Interviewer: One glutamine, set among glutamates, is within reach of both antibody chains. It belongs to our target, mannose-1-phosphate guanylyltransferase from an unclassified Sarcina, possibly just one domain of it.

The target sequence is: MNNKRDRQKQLKYIELKTGWNDNGPAWIGFVRESHSGRMVYFNNHAFIRHSGEYSNYIDVESQEEYWISGVKKNGEDRHWAGGGIITIDKKAVNLYLSITGMKELPKSRYRIESIKDVFPVERINGVLNGKNIASKKENI

The starting antibody Fv is: VH: EVQLQQSGAELVKPGASVKLSCTSSGFTSNGYSFQWVKQRPEEGLEWIGRINTEHRLTKYDPKFQGKATITVDTSSNTAYLQLNSLTSEDTALYYCTRILLVGGVIFEYWGQGTLVTVSA VL: DIQMTQSPASLSASVGETVTITCRASGNVNGFLSWFQQKQGKSPQLLVYSTSNRVDGVPSRFSGSGSGTQYSLKINSLQPEDFGTYYCQHGLRAPTTFGGGTKLEIK

The two are predicted to dock like this:
């Protein structure tokens, strides 16, 4: 139960914000968060919390804007005005089906891929502070 | 060892278009951005825009929307800046830059600049 | 969009003096602030990234500091080779704008 609850807290919807529409690349997968809540790590990317009109995170390396949130129980994570396929991590499929109550993922809306668990905490701490000054508050 | 080599100077007439190139050599990785910066004579630096090579997404400063088009050819590691409807305001030195993450350290690399002169 | 206000616009100082250049952002840039030096006729060169991290080979007399919306570059014991123009740039999100520049002249 604790492990399932921890995995459910880690399951996120991640969308690259490409402009006015909500049709950018999007993912459902497991993230790691820093203890402070400022950082999210996913798929060899690191995101810092930010307050934007259409985004709530910035990728610290690419400077692209992202929307990152918990998954919705109704399966409508992407805004209704947008469209496009959501790539879901193979490891997350069963949990996502359980959360949403779906028996299967519609192929018109989802693509299943294996996403490696790469959370670049040390690499990014080195970038932000150099090798000598890692942020001690940015731990998983 | 990363080098950004830009195309040669351009002398063009008002109303024309020009396409500048920037080729990256040395150590490279996927998931980076080419950026373009303008500097008019005796003036400061203006960020034009960038292209993300992983997703080919572009972002522009609003002042350059419609003026500039940034593209990339990933097979040759070459970024392009096209400037349309040239005026004397476009006479400037144009730099390309790259941000790379190498060994946990961000490196920003600059090309040598390409002078564009718009002359009646 | 975030605007960078850099001051002073120009500065004249003697060798051996200590100078400080400041940048104010119109919004929080979370420490994603870089400093560049541009010598006449040359491309800009990165001195400091992420507020305070010196690029390898940059003398320790250059130090960056700041947080939130306020950032500074301090040059201790100014040397003749330090003359030129200095720019800040934020790197939080596009457009990643530059400050207006500070022209440093050595007396």

Numbering runs sequentially along each chain. How do they meet?

Designer: That glutamine, target Q63, hydrogen-bonds with light-chain G91 and heavy-chain R50, which also forms a salt bridge with target E64. Light-chain F32 rests against target I48, V60 and L128. These structures and binding effects may be plausible, but all are computed and none is measured.

Interviewer: What does light-chain L92F, in CDR-L3, do?

Designer: It gives a predicted gain. Leucine only grazes target I58 and Q63, whereas phenylalanine lies against I48, H50 and I58. The broader ring probably covers this largely nonpolar patch better. This design becomes the reference.

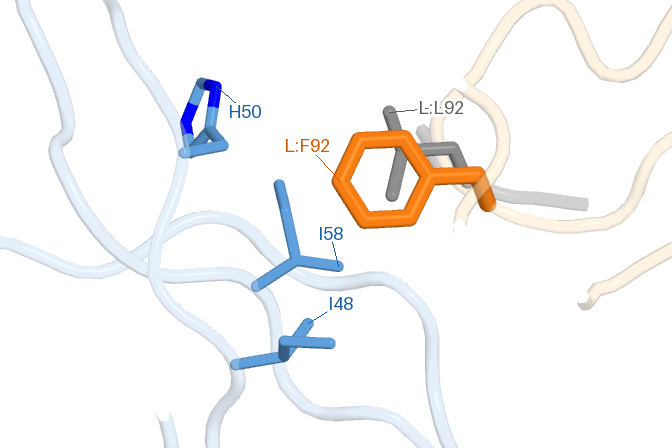
Light-chain L92F beside target I48, H50 and I58, with the old side chain gray, the new one orange and target residues blue. These views use one predicted model apiece and draw its polar contacts as dashes; the description keeps to bonds found in a majority of the models.

Interviewer: And light-chain G31I/G91S?

Designer: Predicted affinity increases, and both are kept. In CDR-L1, isoleucine reaches target L128 where glycine had no steady contact, while S91 preserves the backbone hydrogen bond to target Q63. Added hydrophobic contact is a plausible cause, but the mutations come together, so neither earns sole credit.

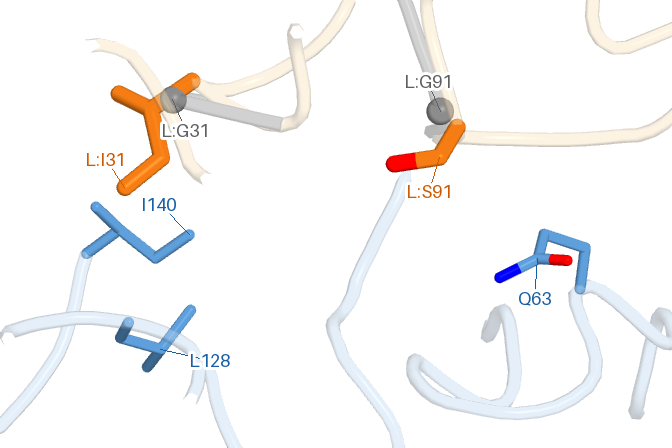
Light-chain G31I/G91S with target Q63, L128 and I140.

Interviewer: What about heavy-chain L101Y with light-chain Y49L/T96Q?

Designer: Predicted binding is weaker. In CDR-H3, tyrosine hydrogen-bonds to the target E61 backbone but gives up leucine's contact with R123. Light-chain framework position 49 trades target V127 for I133, and position 96 stays peripheral. The pose shifts and heavy-chain links to target E64 and E65 break, which may outweigh the new bond.

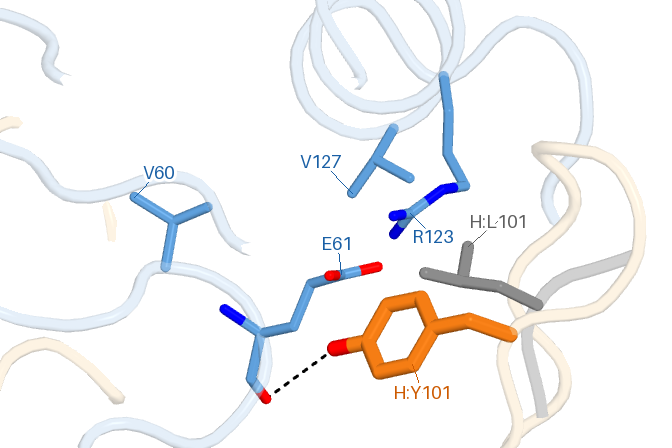
Heavy-chain L101Y with target V60, E61, R123 and V127.

Interviewer: How does heavy-chain I99R with light-chain R93G fare?

Designer: Predicted affinity is essentially unchanged, so the reference stays. Neither residue at heavy-chain 99 touches the target steadily. Glycine gives up the light-chain salt bridge to target E65, while heavy-chain K59 switches from E65 to E64 and packing around Q63 grows. These changes may cancel.

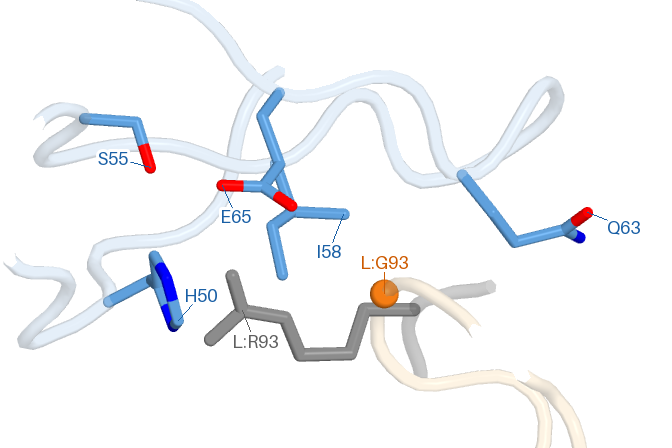
Light-chain R93G with target H50, S55, I58, Q63 and E65.

Interviewer: Suppose the step is heavy-chain I99R/L101V with light-chain R93G.

Designer: That is favored by the calculation, and all three enter the reference. Only L101V separates this step from the previous one, so valine makes the difference in this background. It touches target E61, R123 and V127, just as the reference's leucine does. A compact side chain may fit more easily, but the contacts don't explain the gain.

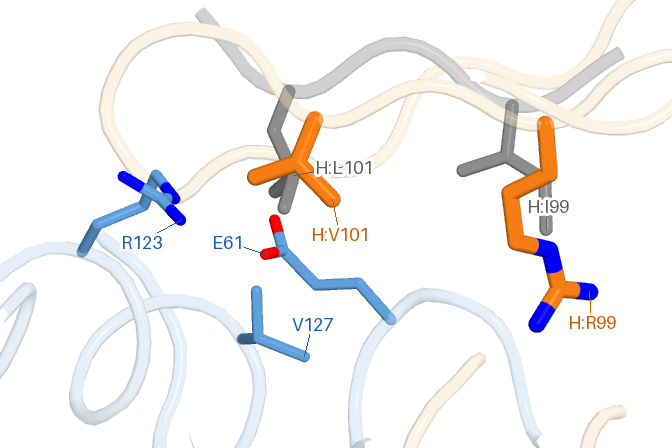
Heavy-chain I99R/L101V with target E61, R123 and V127.

Interviewer: What happens with heavy-chain R50K, in CDR-H2?

Designer: It is predicted to weaken binding. Lysine keeps the salt bridge to target E64, but its hydrogen bond goes to the S62 backbone instead of Q63's, and packing against Q63 disappears. Charge alone seems insufficient here; arginine's flat, branched tip can engage Q63 and E64 together.

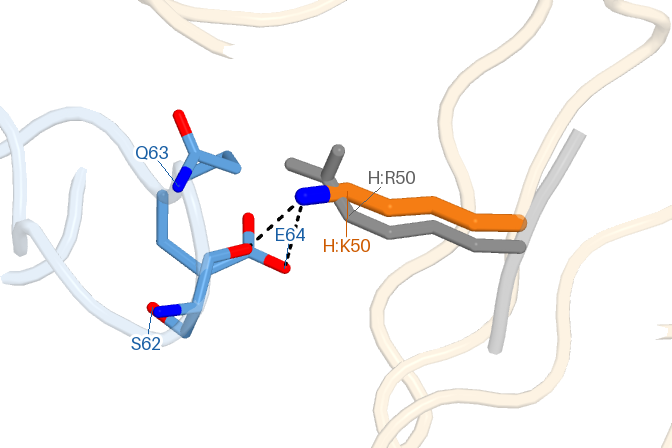
Heavy-chain R50K with target S62, Q63 and E64.

Interviewer: And heavy-chain Y32K with light-chain F32Q/Y49M/F92L?

Designer: The predicted loss is large. Light-chain Q32 only brushes target I48 and L128, where phenylalanine sat firmly against both and V60. Light-chain M49 moves from target V127 to I133, though L92 still meets H50 and I58. Heavy-chain K32 picks up target E61 and S62, and the pose shifts. I suspect the polar glutamine on a hydrophobic patch, but this step cannot isolate it.

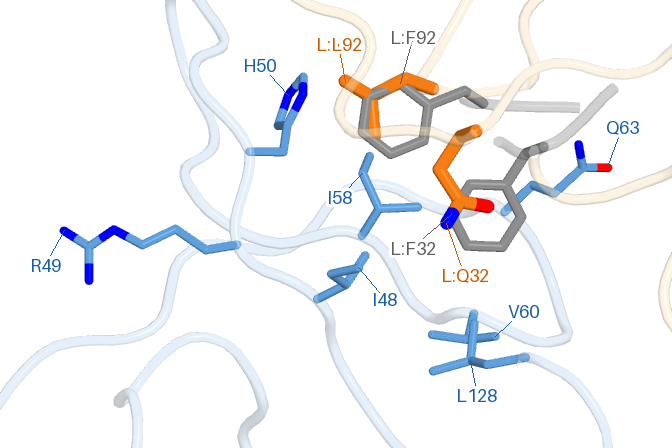
Light-chain F32Q/F92L with target I48, R49, H50, I58, V60, Q63 and L128.

Interviewer: What of heavy-chain R50K paired with light-chain N53H?

Designer: Predicted affinity decreases. Lysine again lets go of target Q63. In CDR-L2, asparagine's small amide hydrogen-bonds to the backbone of target V127, L128 and G130, while histidine merely leans on G130. That looks costly, but R50K is disfavored alone, so histidine's share is uncertain.

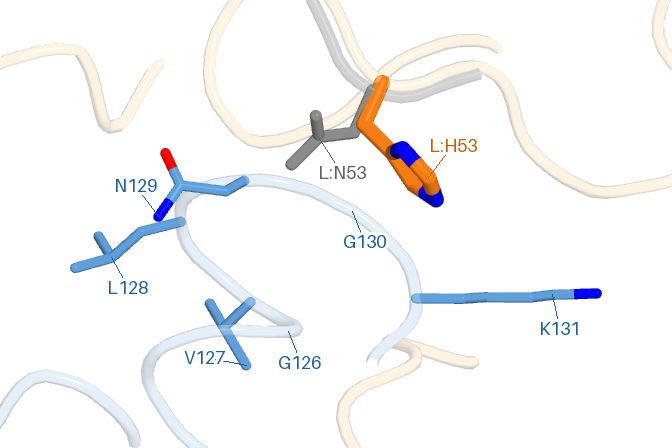
Light-chain N53H with target G126, V127, L128, N129, G130 and K131.

Interviewer: Take heavy-chain G104P with light-chain I31L/Y49H/F92W.

Designer: The calculation disfavors it. Heavy-chain G104 makes a backbone-to-backbone hydrogen bond with target V127; proline, which has no amide hydrogen, loses it and rests on G126. Light-chain H49 also loosens its hold on V127. Light-chain L31 reaches target K131 and W92 adds I48, though F32 loses I48. The poorer grip on V127 may be what matters.

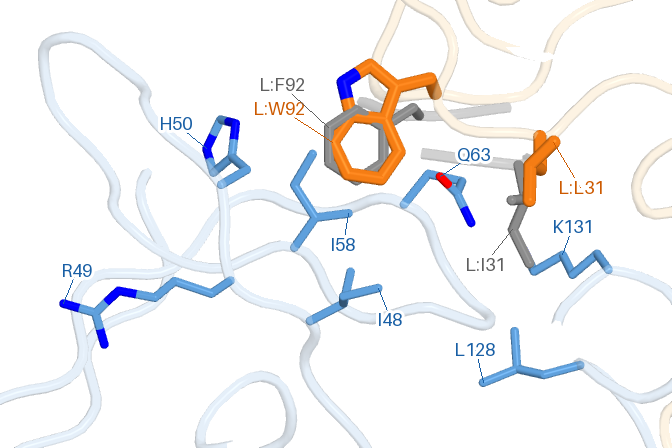
Light-chain I31L/F92W with target I48, R49, H50, I58, Q63, L128 and K131.

Interviewer: How about heavy-chain V101I/G104M with light-chain S91D?

Designer: Predicted binding stays about level, and the reference stands. The pose shifts: heavy-chain M104 exchanges the bond to target V127 for packing on V60 and L128, and I101 leaves R123 and V127 for Q63 while keeping E61. Light-chain D91 bonds to Q63 through its backbone. Heavy-chain H55 loses target P25 and W27, so the new contacts seem only to replace old ones.

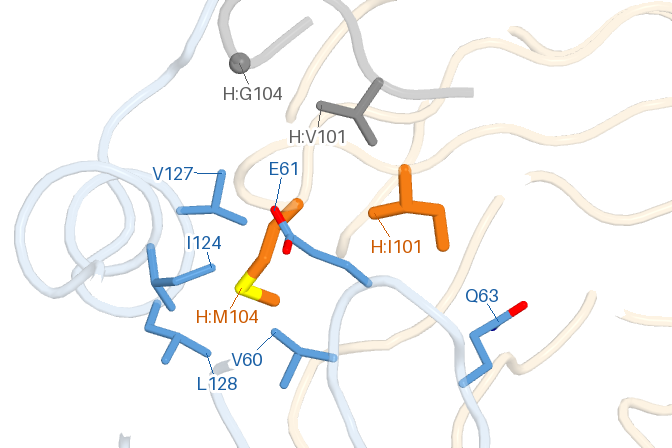
Heavy-chain V101I/G104M, with the old binder laid onto the new pose, near target V60, E61, Q63, I124, V127 and L128.

Interviewer: And light-chain Y49V/N53D/S91G/A94F?

Designer: Predicted binding is far weaker. No reliable pose emerges, so the new contacts are unknown. In the reference, light-chain Y49 and N53 hold the target segment around V127, S91 meets Q63, and A94 skims E65. Aspartate cannot donate side-chain hydrogen bonds as asparagine does, which is one possible cause.

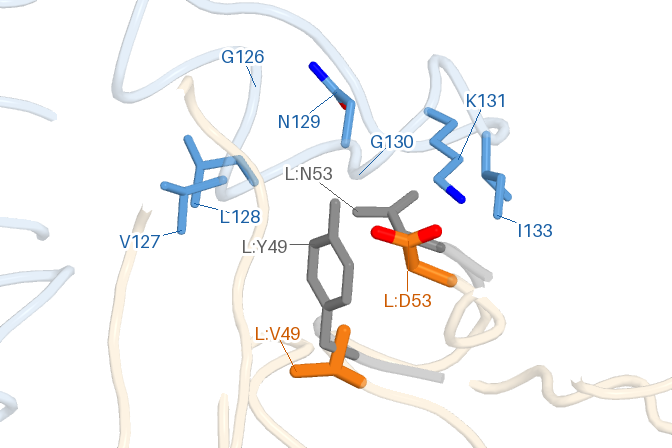
Light-chain Y49V/N53D with target G126, V127, L128, N129, G130, K131 and I133.

Interviewer: What comes of heavy-chain L57N/L100D with light-chain N30D/T51A?

Designer: The set is predicted to strengthen binding and becomes the reference. Heavy-chain N57 keeps leucine's packing on target L16, T18 and E64 and adds a hydrogen bond to E64. Light-chain D30 turns a glancing contact with target R38 into a salt bridge. The other mutated positions make no steady contact. Heavy-chain K59 and R99 now bond to the backbone of target K17 and E61, respectively, although V101 loses R123 and V127. Better polar pairing probably helps, with the credit shared.

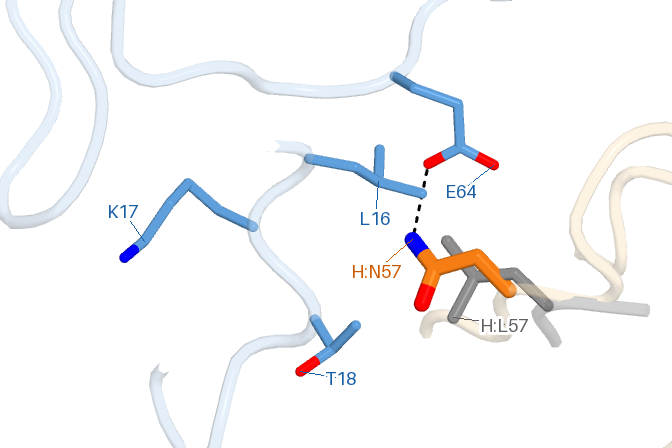
Heavy-chain L57N with target L16, K17, T18 and E64.

Interviewer: What if light-chain G93R puts the arginine back?

Designer: That brings a predicted loss. Unlike glycine, which hardly reaches the target, arginine packs against I58 and pairs with E65. But the heavy chain loses those bonds to target K17 and E61, along with N57's contact with L16. A local salt bridge apparently fails to repay the disturbance elsewhere.

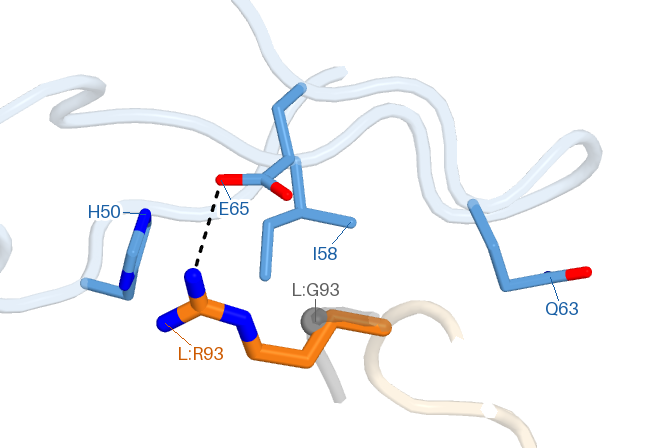
Light-chain G93R with target H50, I58, Q63 and E65.

Interviewer: And heavy-chain E54V with light-chain N53L?

Designer: Predicted affinity decreases sharply. Valine loses glutamate's hydrogen bond to target H45. Leucine lies along target G130, K131 and N132 but cannot replace asparagine's bond to the V127 backbone, and the pose shifts. Both mutations swap a polar anchor for a greasy side chain, so either or both could be responsible.

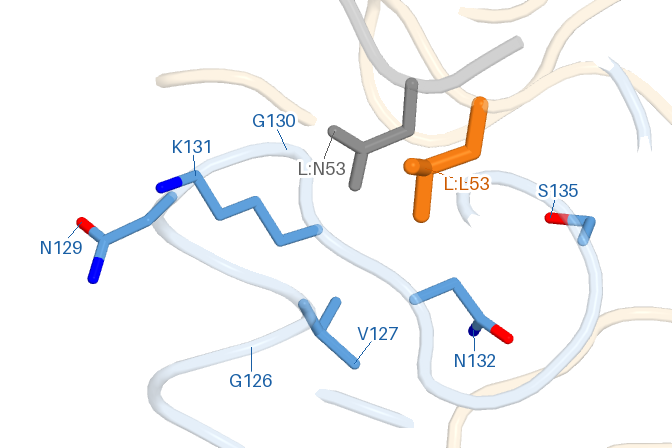
Light-chain N53L with target G126, V127, N129, G130, K131, N132 and S135.

Interviewer: What does heavy-chain N52G with light-chain S50G do?

Designer: It is disfavored by the calculation. Heavy-chain position 52 keeps only a faint touch on target E64, and light-chain position 50 loses its hydrogen bond to the V127 backbone. Nearby, heavy-chain H55 comes off target W27. Glycine removes useful side chains and may also loosen both loops.

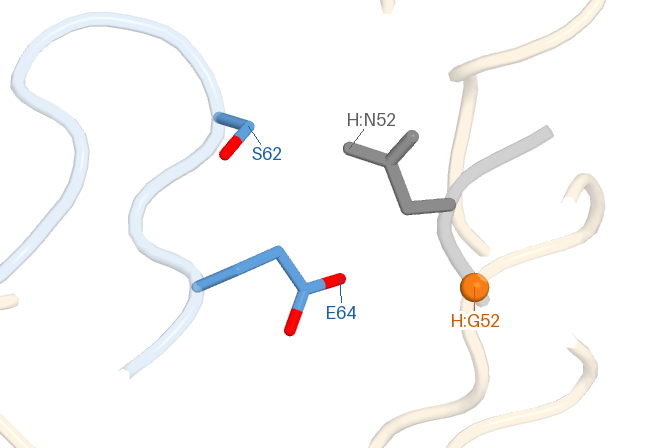
Heavy-chain N52G with target S62 and E64.

Interviewer: Which design comes out best overall?

Designer: The one carrying heavy-chain L57N/I99R/L100D/L101V and light-chain N30D/G31I/T51A/G91S/L92F/R93G. Its predicted binding is far stronger than the starting design's, and its interface is modelled with confidence.

Its sequence is: VH: EVQLQQSGAELVKPGASVKLSCTSSGFTSNGYSFQWVKQRPEEGLEWIGRINTEHRNTKYDPKFQGKATITVDTSSNTAYLQLNSLTSEDTALYYCTRRDVVGGVIFEYWGQGTLVTVSA VL: DIQMTQSPASLSASVGETVTITCRASGNVDIFLSWFQQKQGKSPQLLVYSASNRVDGVPSRFSGSGSGTQYSLKINSLQPEDFGTYYCQHSFGAPTTFGGGTKLEIK

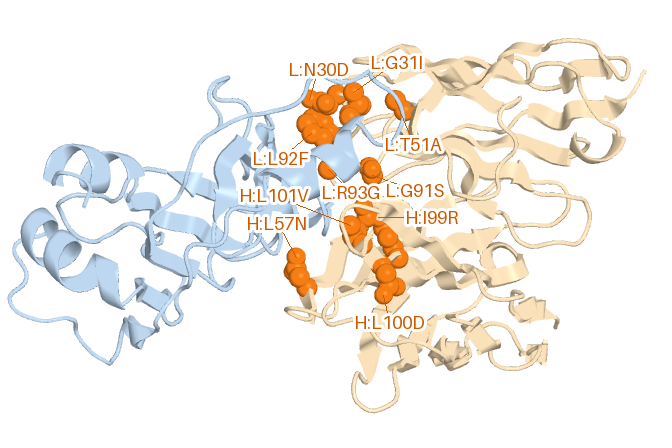
The whole final complex, with the target pale blue, the binder pale orange and side chains that differ from the start as orange spheres.

Interviewer: So what does this target want from a binder?

Designer: The predictions favor hydrophobic cover from the light chain: aromatic F32 over target I48, V60 and L128, aromatic F92 over H50 and I58, and aliphatic I31 against L128. They favor small hydrogen-bonding partners for the target V127 backbone, supplied by light-chain S50 and N53 and the heavy-chain G104 backbone.

Along target E61 to E64, they favor heavy-chain arginine at 50, amides at 52 and 57, and compact valine at 101, with R99 bonding to the E61 backbone. Heavy-chain H55 covers target L16, P25 and W27. Acidic residues complete the interface: heavy-chain E54 meets target H45, and light-chain D30 and D56 meet R38 and K131.

The clearest things to avoid are lysine at heavy-chain 50 and, in the final background, arginine at light-chain 93. Replacing light-chain F32, Y49 or N53, or stripping away polar anchors, also accompanies predicted losses, though always alongside other mutations.